The target is cytochrome c2 from Rubrivivax gelatinosus, a small electron-transfer protein. The site, engaged here by an antibody Fv, consists mostly of loops, with a few helical residues.

Target sequence: ATPAELATKAGCAVCHQPTAKGLGPSYQEIAKKYKGQAGAPALMAERVRKGSVGIFGKLPMTPTPPARISDADLKLVIDWILKTP

Starting design: VH: QVQLVQSGAEVKKPGSSVKVSCKASGGNFFFLATHWVRQAPGQGLEWMGGISLYYGTTDYNQRFKGRVTITADESTSTAYMELSSLRSEDTAVYYCARSITRSFEHPVLYYWGQGTLVTVSS VL: DIVMTQTPLSLSVTPGQPASISCRSSQSLLYKGKVNLLHWYLQKPGQSPQLLIYFVDDRESGVPDRFSGSGSGTDFTLKISRVEAEDVGVYYCMQALQLPPTFGQGTKLEIK

This is the structural model for those sequences.
Amino acid sequence: ATPAELATKAGCAVCHQPTAKGLGPSYQEIAKKYKGQAGAPALMAERVRKGSVGIFGKLPMTPTPPARISDADLKLVIDWILKTP
Amino acid sequence: QVQLVQSGAEVKKPGSSVKVSCKASGGNFFFLATHWVRQAPGQGLEWMGGISLYYGTTDYNQRFKGRVTITADESTSTAYMELSSLRSEDTAVYYCARSITRSFEHPVLYYWGQGTLVTVSS
Amino acid sequence: DIVMTQTPLSLSVTPGQPASISCRSSQSLLYKGKVNLLHWYLQKPGQSPQLLIYFVDDRESGVPDRFSGSGSGTDFTLKISRVEAEDVGVYYCMQALQLPPTFGQGTKLEIK
Repeated sequence: ATPAELATKAGCAVCHQPTAKGLGPSYQEIAKKYKGQAGAPALMAERVRKGSVGIFGKLPMTPTPPARISDADLKLVIDWILKTP
Repeated sequence: QVQLVQSGAEVKKPGSSVKVSCKASGGNFFFLATHWVRQAPGQGLEWMGGISLYYGTTDYNQRFKGRVTITADESTSTAYMELSSLRSEDTAVYYCARSITRSFEHPVLYYWGQGTLVTVSS
Repeated sequence: DIVMTQTPLSLSVTPGQPASISCRSSQSLLYKGKVNLLHWYLQKPGQSPQLLIYFVDDRESGVPDRFSGSGSGTDFTLKISRVEAEDVGVYYCMQALQLPPTFGQGTKLEIK
């Protein structure tokens, strides 16, 4: 499965789109915020697992459990998001 | 373009049960939480409960003390609310609504059904 | 349960004049020190409620900019800068911080 397909199955696409802001930030906006930061993949994974509020906007991002996406697949998705031009 | 279409009006006797359906169109049925809100004639809005298929959870307003059951069928994109042991004060319009989030815990009730009038009289 | 108190419960407004609706919660609606979880809905006559303003001051798509929200903590306000005939209906604030989410009593807006 492609990283885009994994993200959709995990429920990320409900709020996130590649370049346009939806209910949450675009993948482009996320990549821009984290580019060049050492440790960004781990921090992003933590925020996906535990949820977050107030990082990009007011709508809370709810937790994404391992049953919806494995740690290995989440890494693939995060690496893919970080490559978004 | 999410649409929520509810089942039709019902007239019920005290002591019986009613089950209202809410069919969602558009994507995201599995991912977005569904809520039930009622409105007695001339009164305000009262949350009854919610269901998240994504998390496999449900919760209910304790005011209904076990009389409400909320379920959903992913294959038909339909949520249900059943209210048992009906009383005349349960006469109300029952709305389904869908949050823009995966959890029912901090809802933003963005999509609303048309409402279902349930009249409880003897 | 968090109690939401709206004032006034009824408004009669001459077209073109401003209107203001207050919503007070029994405890702070600030979530994790960052976001107030307070939303406004409008129920027009004979219709389902519809989202008007979310997170205190964000207007939903299609909501005219004459509607604005403000406030924090326990005190929130919805303002209409120039009331129009289409604005009639009942306005509800709702807290989304704790289950059960709870609504204010509603404020009925009518045209004089």

The site includes target Ala10, Gly11, Val14, Cys15 and Arg68 in helices, and Leu23 and much of Val53 through Pro65 in loops. Binder residues are marked VH or VL and numbered sequentially along each chain. All structures and binding effects described here are computed, and none has been measured.

## Candidate 1

VH Thr57 to Ala alters a residue without stable target contact, and VH Ile100 to Leu one that rests against target Leu23 and Leu59. The pair is predicted to be neutral and is set aside. Leucine reaches both partners, suggesting that either aliphatic shape suits this hydrophobic patch.

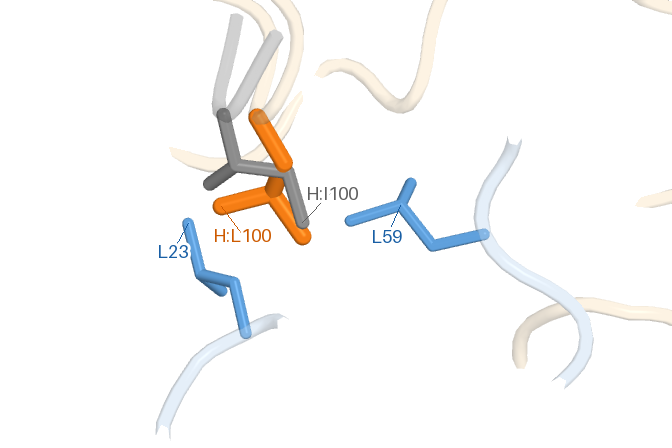
VH Ile100 to Leu beside target Leu23 and Leu59, with the old side chain gray, the new one orange and target residues blue. These views use one predicted model apiece and draw its polar contacts as dashes; only those that persist from model to model count as bonds in the text.

## Candidate 2

VH Glu105 to Arg, VH Pro107 to Ala and VL Leu37 to Met replace residues with no persistent target contact. The predicted effect is positive, and this becomes the working design. The flexible methionine meets target Pro60, which VL Tyr31 releases. Neither new VH residue engages the target, but the gain cannot be assigned to any one substitution.

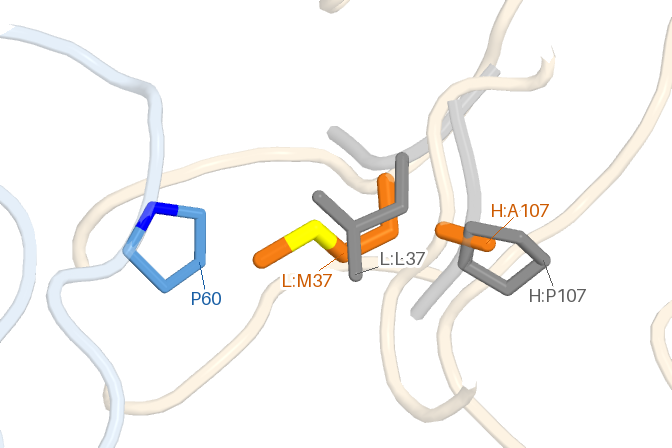
VL Leu37 to Met and VH Pro107 to Ala, with target Pro60.

## Candidate 3

VH Phe30 to Tyr adds a hydroxyl to a ring lying against target Arg68. It is predicted to be slightly deleterious. A hydrogen bond to the arginine replaces the packing, perhaps a poor exchange because water competes for such bonds.

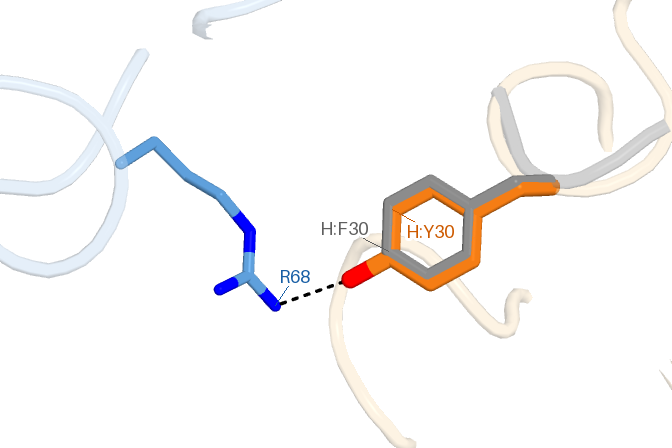
VH Phe30 to Tyr beside target Arg68.

## Candidate 4

VH Phe30 to Trp enlarges the ring on target Arg68, while VH His106 to Val replaces a residue grazing target Pro60. The prediction is neutral, and the working design stands. Tryptophan covers target Gly11 and Arg68, and valine meets target Pro60. Losses elsewhere, including VH Ile100 against target Leu59, may offset these gains.

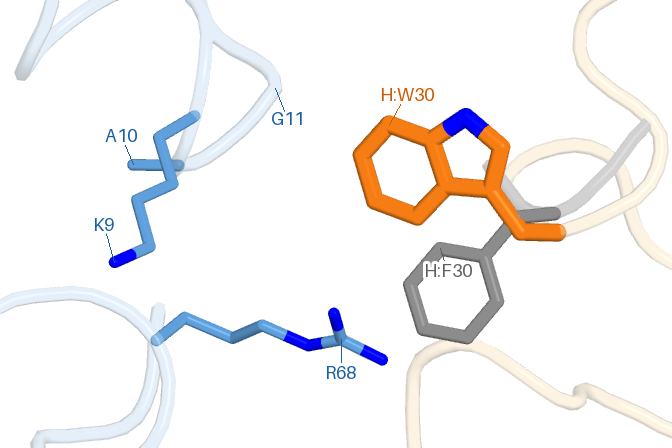
VH Phe30 to Trp with target Lys9, Ala10, Gly11 and Arg68.

## Candidate 5

VH Tyr55 to Ile accompanies VL Tyr31 to Val and VL Val35 to Gln. The VH tyrosine hydrogen-bonds to target Thr62 and the Pro63 backbone, packing against both and Pro65. Both VL residues touch target Val53, and the valine also touches target Lys58. The predicted effect is strongly negative. No reliable binding arrangement emerges, so the damage cannot be traced to particular contacts.

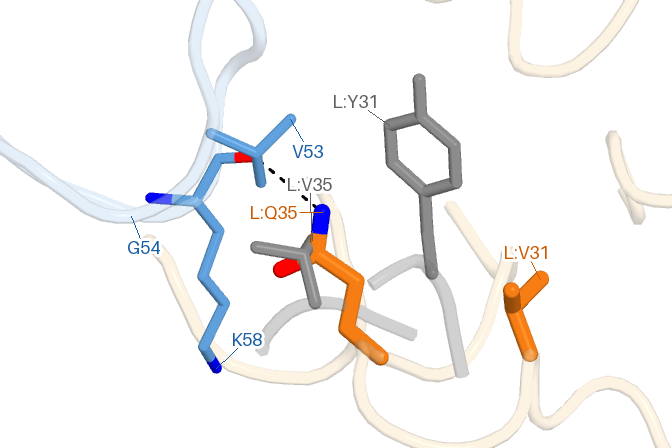
VL Val35 to Gln and VL Tyr31 to Val, with target Val53, Gly54 and Lys58.

## Candidate 6

The substitutions are VH Thr101 to Val, VH His106 to Trp and VL Phe55 to Trp. The threonine touches target Leu59, the histidine skims target Pro60, and the phenylalanine lies along target Lys58 through Pro60. The set is predicted to be deleterious. VL Trp55 preserves the old contacts and VH Trp106 reaches target Pro60 and Thr62, but VH Val101 only brushes the surface. Looser packing there, or the added bulk, may be responsible.

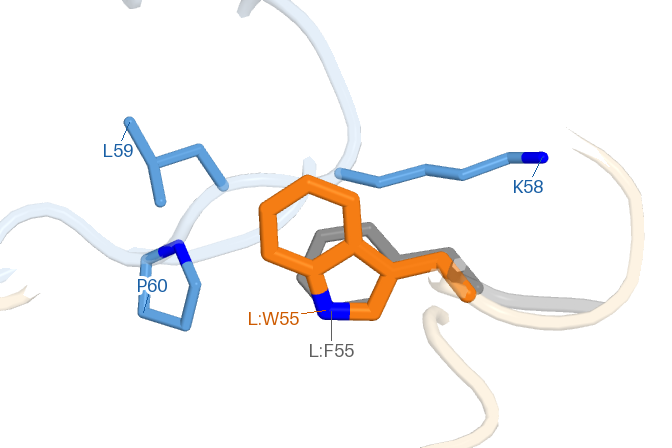
VL Phe55 to Trp with target Lys58, Leu59 and Pro60.

## Candidate 7

VH Ser103 to Leu enlarges a residue in marginal contact with target Thr62. The predicted effect is negligible, and serine stays. Leucine settles against that threonine, while VH Arg102 trades its hydrogen bonds to target Thr62 and Thr64 for one to the Gly11 backbone. These changes may roughly cancel.

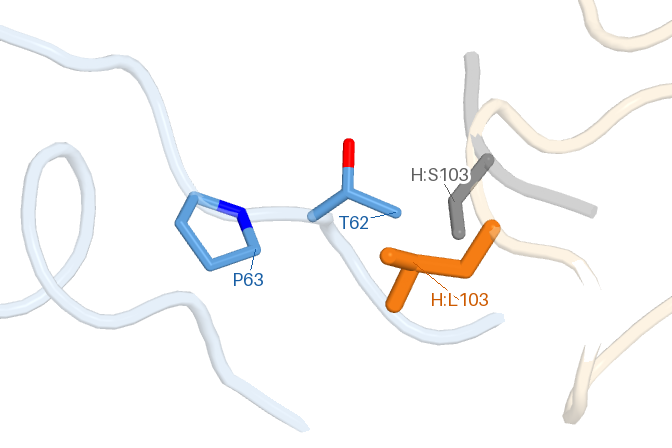
VH Ser103 to Leu beside target Thr62 and Pro63.

## Candidate 8

VH Ile100 to Leu recurs at the target Leu23 and Leu59 patch, with VL Asn36 to Tyr and VL Glu60 to Ala at positions lacking stable contacts. Predicted to be slightly beneficial, all three enter the working design. Leucine keeps the same partners and the VL residues gain none, so contacts do not explain the improvement.

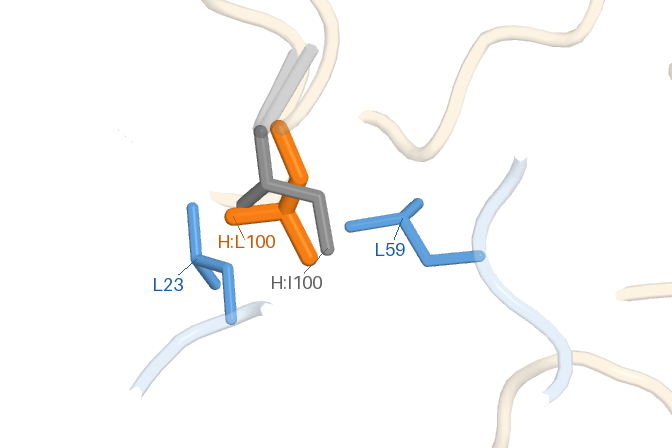
VH Ile100 to Leu with target Leu23 and Leu59.

## Candidate 9

VH Tyr55 to Arg replaces the ring that meets target Thr62, Pro63 and Pro65. This single substitution is predicted to be strongly deleterious. Arginine retains only the hydrogen bond to the target Pro63 backbone, and VH Thr101 loses target Leu59. The proline-rich loop probably needs a flat ring as well as a hydrogen-bond donor.

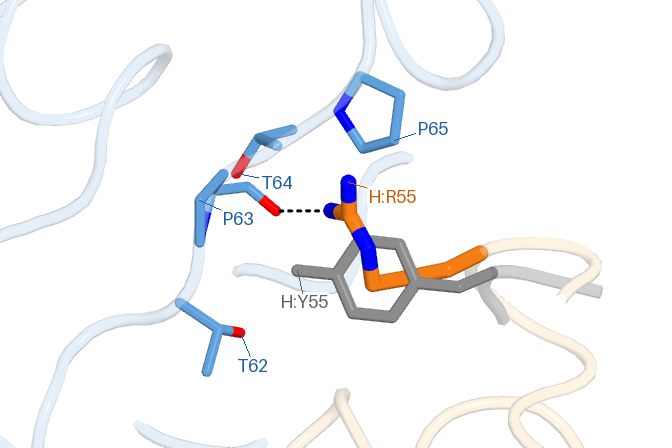
VH Tyr55 to Arg with target Thr62 through Pro65.

## Candidate 10

VH Phe31 to Gln, VH Arg102 to Ser and VL Lys34 to Leu are combined. The phenylalanine covers target Gly11 and Val14, the arginine hydrogen-bonds to target Thr62 and Thr64, and the lysine touches target Gly54. A large negative effect is predicted, and the Fv cannot be placed with confidence. Lost aromatic packing is one possible cause among several.

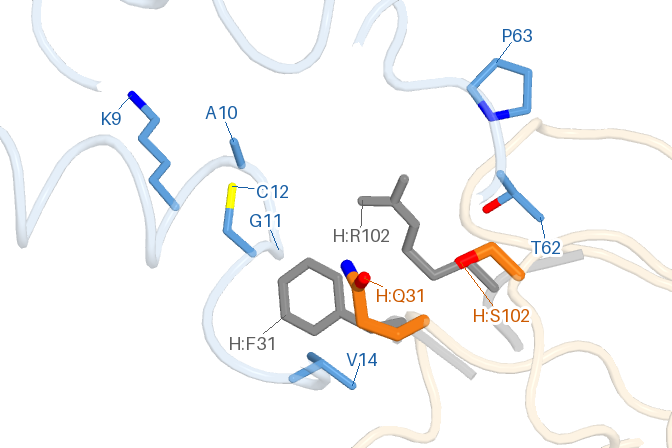
VH Arg102 to Ser and VH Phe31 to Gln, with target residues including Gly11, Val14 and Thr62.

## Candidate 11

VH Phe30 to Ile exchanges the ring on target Arg68 for a branched aliphatic group. The predicted effect is negative. Isoleucine holds no lasting contact, and VL Phe55 loses target Pro60. Together with the tyrosine and tryptophan variants, this suggests that the arginine prefers an aromatic face.

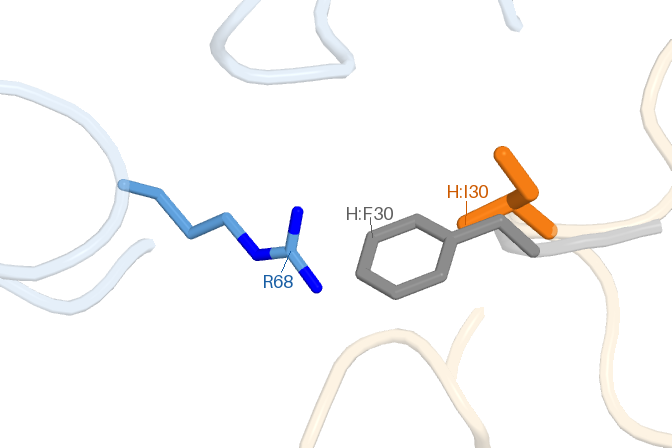
VH Phe30 to Ile with target Arg68.

## Candidate 12

This candidate carries VH Tyr54 to Gln, VH Tyr55 to Ile and VH Ser103 to His. The first tyrosine hydrogen-bonds to the target Ala10 backbone and lies against target Pro65 and Arg68. The second holds the loop around target Pro63, and the serine grazes target Thr62. The combination is predicted to be strongly deleterious. No dependable complex results, plausibly because both rings are gone.

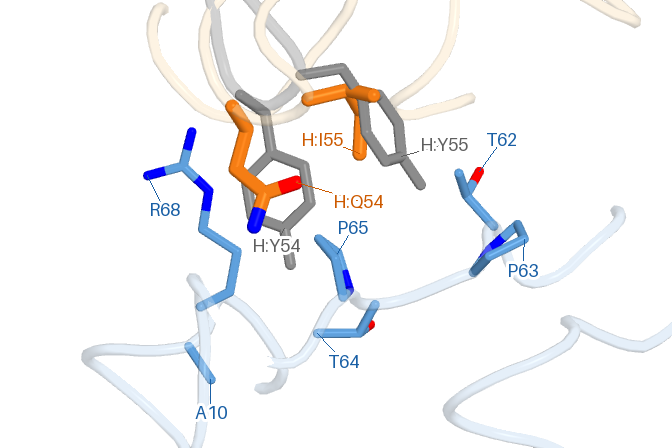
VH Tyr54 to Gln and VH Tyr55 to Ile, with target Ala10, Thr62 through Pro65, and Arg68.

## Candidate 13

VL Met37 to Tyr replaces a flexible side chain resting on target Pro60. A negative effect is predicted. Tyrosine only skims target Val53 and Pro60, and VH Tyr55 loses its packing against the target loop. The rigid ring may shift how the Fv sits.

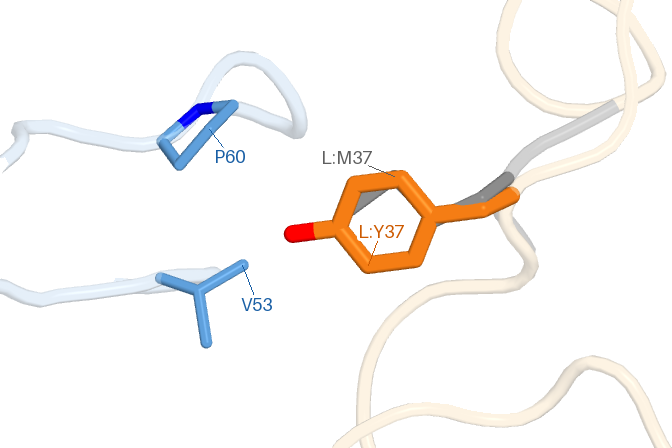
VL Met37 to Tyr with target Val53 and Pro60.

## Candidate 14

VH Asn28 to Ser and VL Met37 to Leu change residues touching target Val14 and Pro60, respectively, while VH Ser99 to Asn changes one without stable contact. The set is predicted to be neutral and is not retained. None of the new residues engages the target, but VL Tyr31 regains target Pro60, possibly compensating for the methionine.

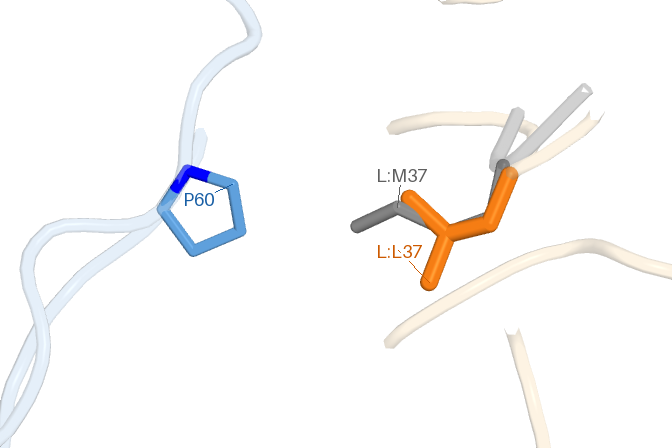
VL Met37 to Leu with target Pro60.

## Candidate 15

VH Arg102 to Lys keeps the charge of a residue hydrogen-bonded to target Thr62 and Thr64. It is predicted to be deleterious. Lysine bonds instead to the target Gly11 backbone, and VH Tyr54 and VH Tyr55 both lose target Pro65. Positive charge alone appears insufficient here, and the disturbed tyrosines may matter.

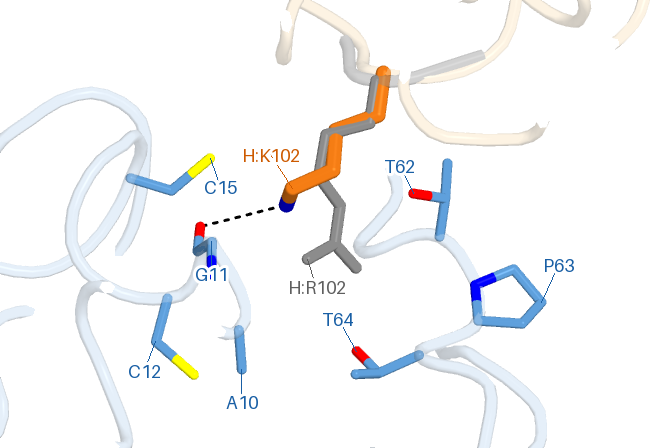
VH Arg102 to Lys with target residues including Gly11, Thr62 and Thr64.

## Candidate 16

VH Leu32 to Phe enlarges a residue on target Val14, and VH Arg102 to Pro replaces the hydrogen-bond donor to target Thr62 and Thr64. The pair is predicted to be beneficial and joins the working design. Phenylalanine spans target Val14 and Leu23, proline rests on target Thr62, and VH Phe31 gains target Cys15. Broader nonpolar packing may outweigh the lost hydrogen bonds, although neither substitution is tested alone.

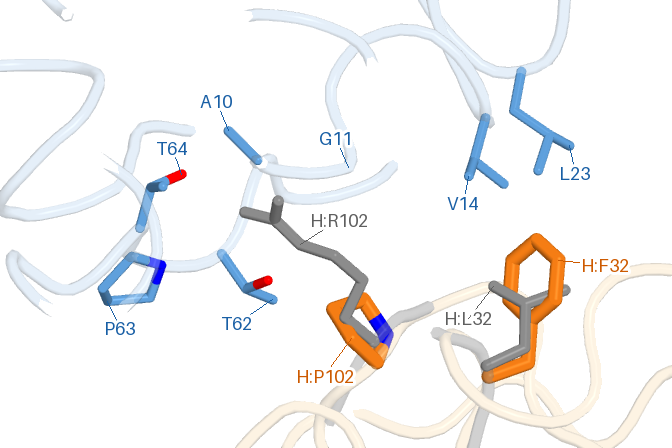
VH Arg102 to Pro and VH Leu32 to Phe, with target residues including Val14, Leu23 and Thr62.

## Candidate 17

VH Tyr55 to Ile, at target Thr62, Pro63 and Pro65, is paired with VL Lys34 to His, at target Gly54. The predicted effect is strongly negative. Histidine touches target Val53 and Gly54, whereas isoleucine keeps only target Pro65 and forms no hydrogen bonds. Loss of the tyrosine is the likelier cause, consistent with its other replacements.

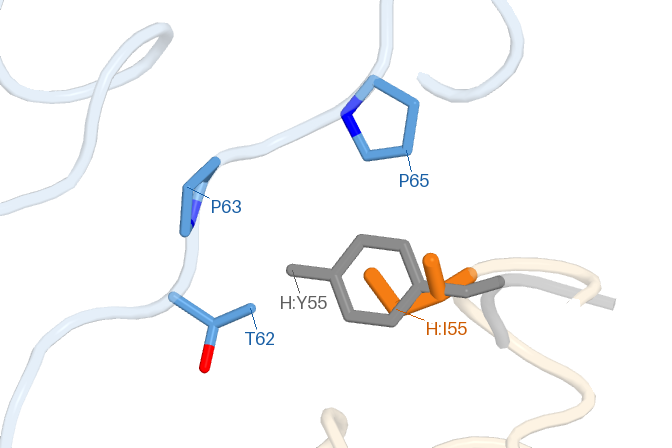
VH Tyr55 to Ile with target Thr62, Pro63 and Pro65.

## Candidate 18

VH Tyr54 to Glu replaces the ring linking the target Ala10 backbone and Arg68, and VH Pro102 to Val changes a contact with target Thr62. The pair is predicted to be strongly deleterious, leaving the binding geometry uncertain. A negative charge near the arginine may be no substitute for the ring, though valine could also contribute.

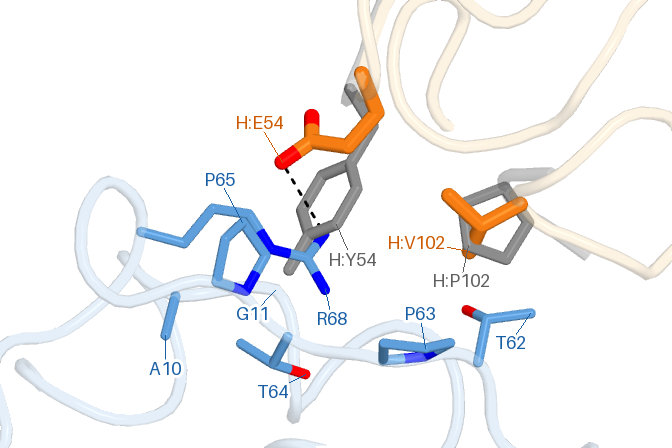
VH Tyr54 to Glu and VH Pro102 to Val, with target residues including Ala10, Thr62 and Arg68.

## Candidate 19

VH Ser99 to Gly removes a side chain with no persistent target contact. The predicted effect is positive, and the substitution is kept. Glycine gains no partner, but VH Thr101 takes over target Thr62 from VH Pro102. Added backbone freedom may let CDR-H3 settle more favorably.

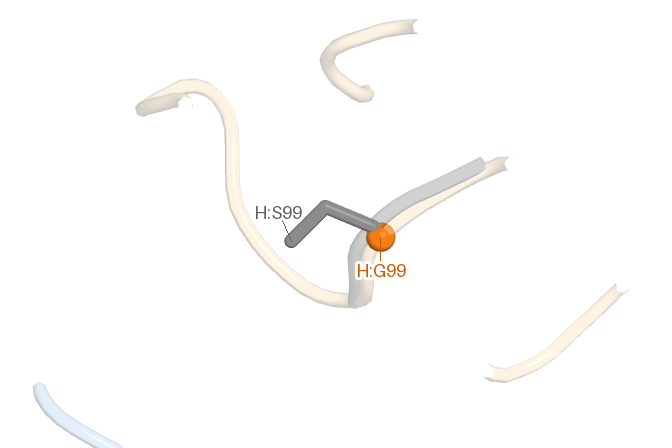
VH Ser99 to Gly, with no target residue near enough to draw.

## Final design and target preferences

Candidate 19 is the best design, with a confidently modelled interface and far better predicted binding than the start. It combines the substitutions of candidates 2, 8, 16 and 19.

Final sequence: VH: QVQLVQSGAEVKKPGSSVKVSCKASGGNFFFFATHWVRQAPGQGLEWMGGISLYYGTTDYNQRFKGRVTITADESTSTAYMELSSLRSEDTAVYYCARGLTPSFRHAVLYYWGQGTLVTVSS VL: DIVMTQTPLSLSVTPGQPASISCRSSQSLLYKGKVYMLHWYLQKPGQSPQLLIYFVDDRASGVPDRFSGSGSGTDFTLKISRVEAEDVGVYYCMQALQLPPTFGQGTKLEIK

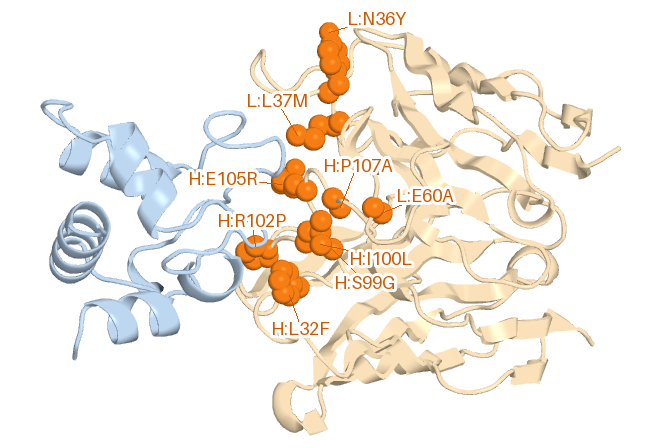
The final complex, with the target pale blue, the binder pale orange and side chains that differ from the start as orange spheres.

The predictions favor an interface rich in aromatic rings. Support is clearest for VH Tyr55, which both packs and hydrogen-bonds along target Thr62 through Pro65, and for a ring at VH position 30 against target Arg68. VH Tyr54, VH Phe31 and VH Phe32 also appear favored around the target helices, though only combined substitutions test them. In CDR-H3, leucine or isoleucine at VH position 100 suits target Leu59, glycine is favored at 99, and proline is accommodated at 102 alongside VH Phe32.

VL Phe55 covers target Lys58 through Pro60, while VL Tyr31 and VL Val35 offer nonpolar surface to target Val53. VL Asp57 and VL Asp58 form salt bridges with target Lys58, whose importance is untested. The predictions argue against replacing either VH tyrosine at 54 and 55, and against isoleucine at VH position 30, lysine at VH position 102 and tyrosine at VL position 37.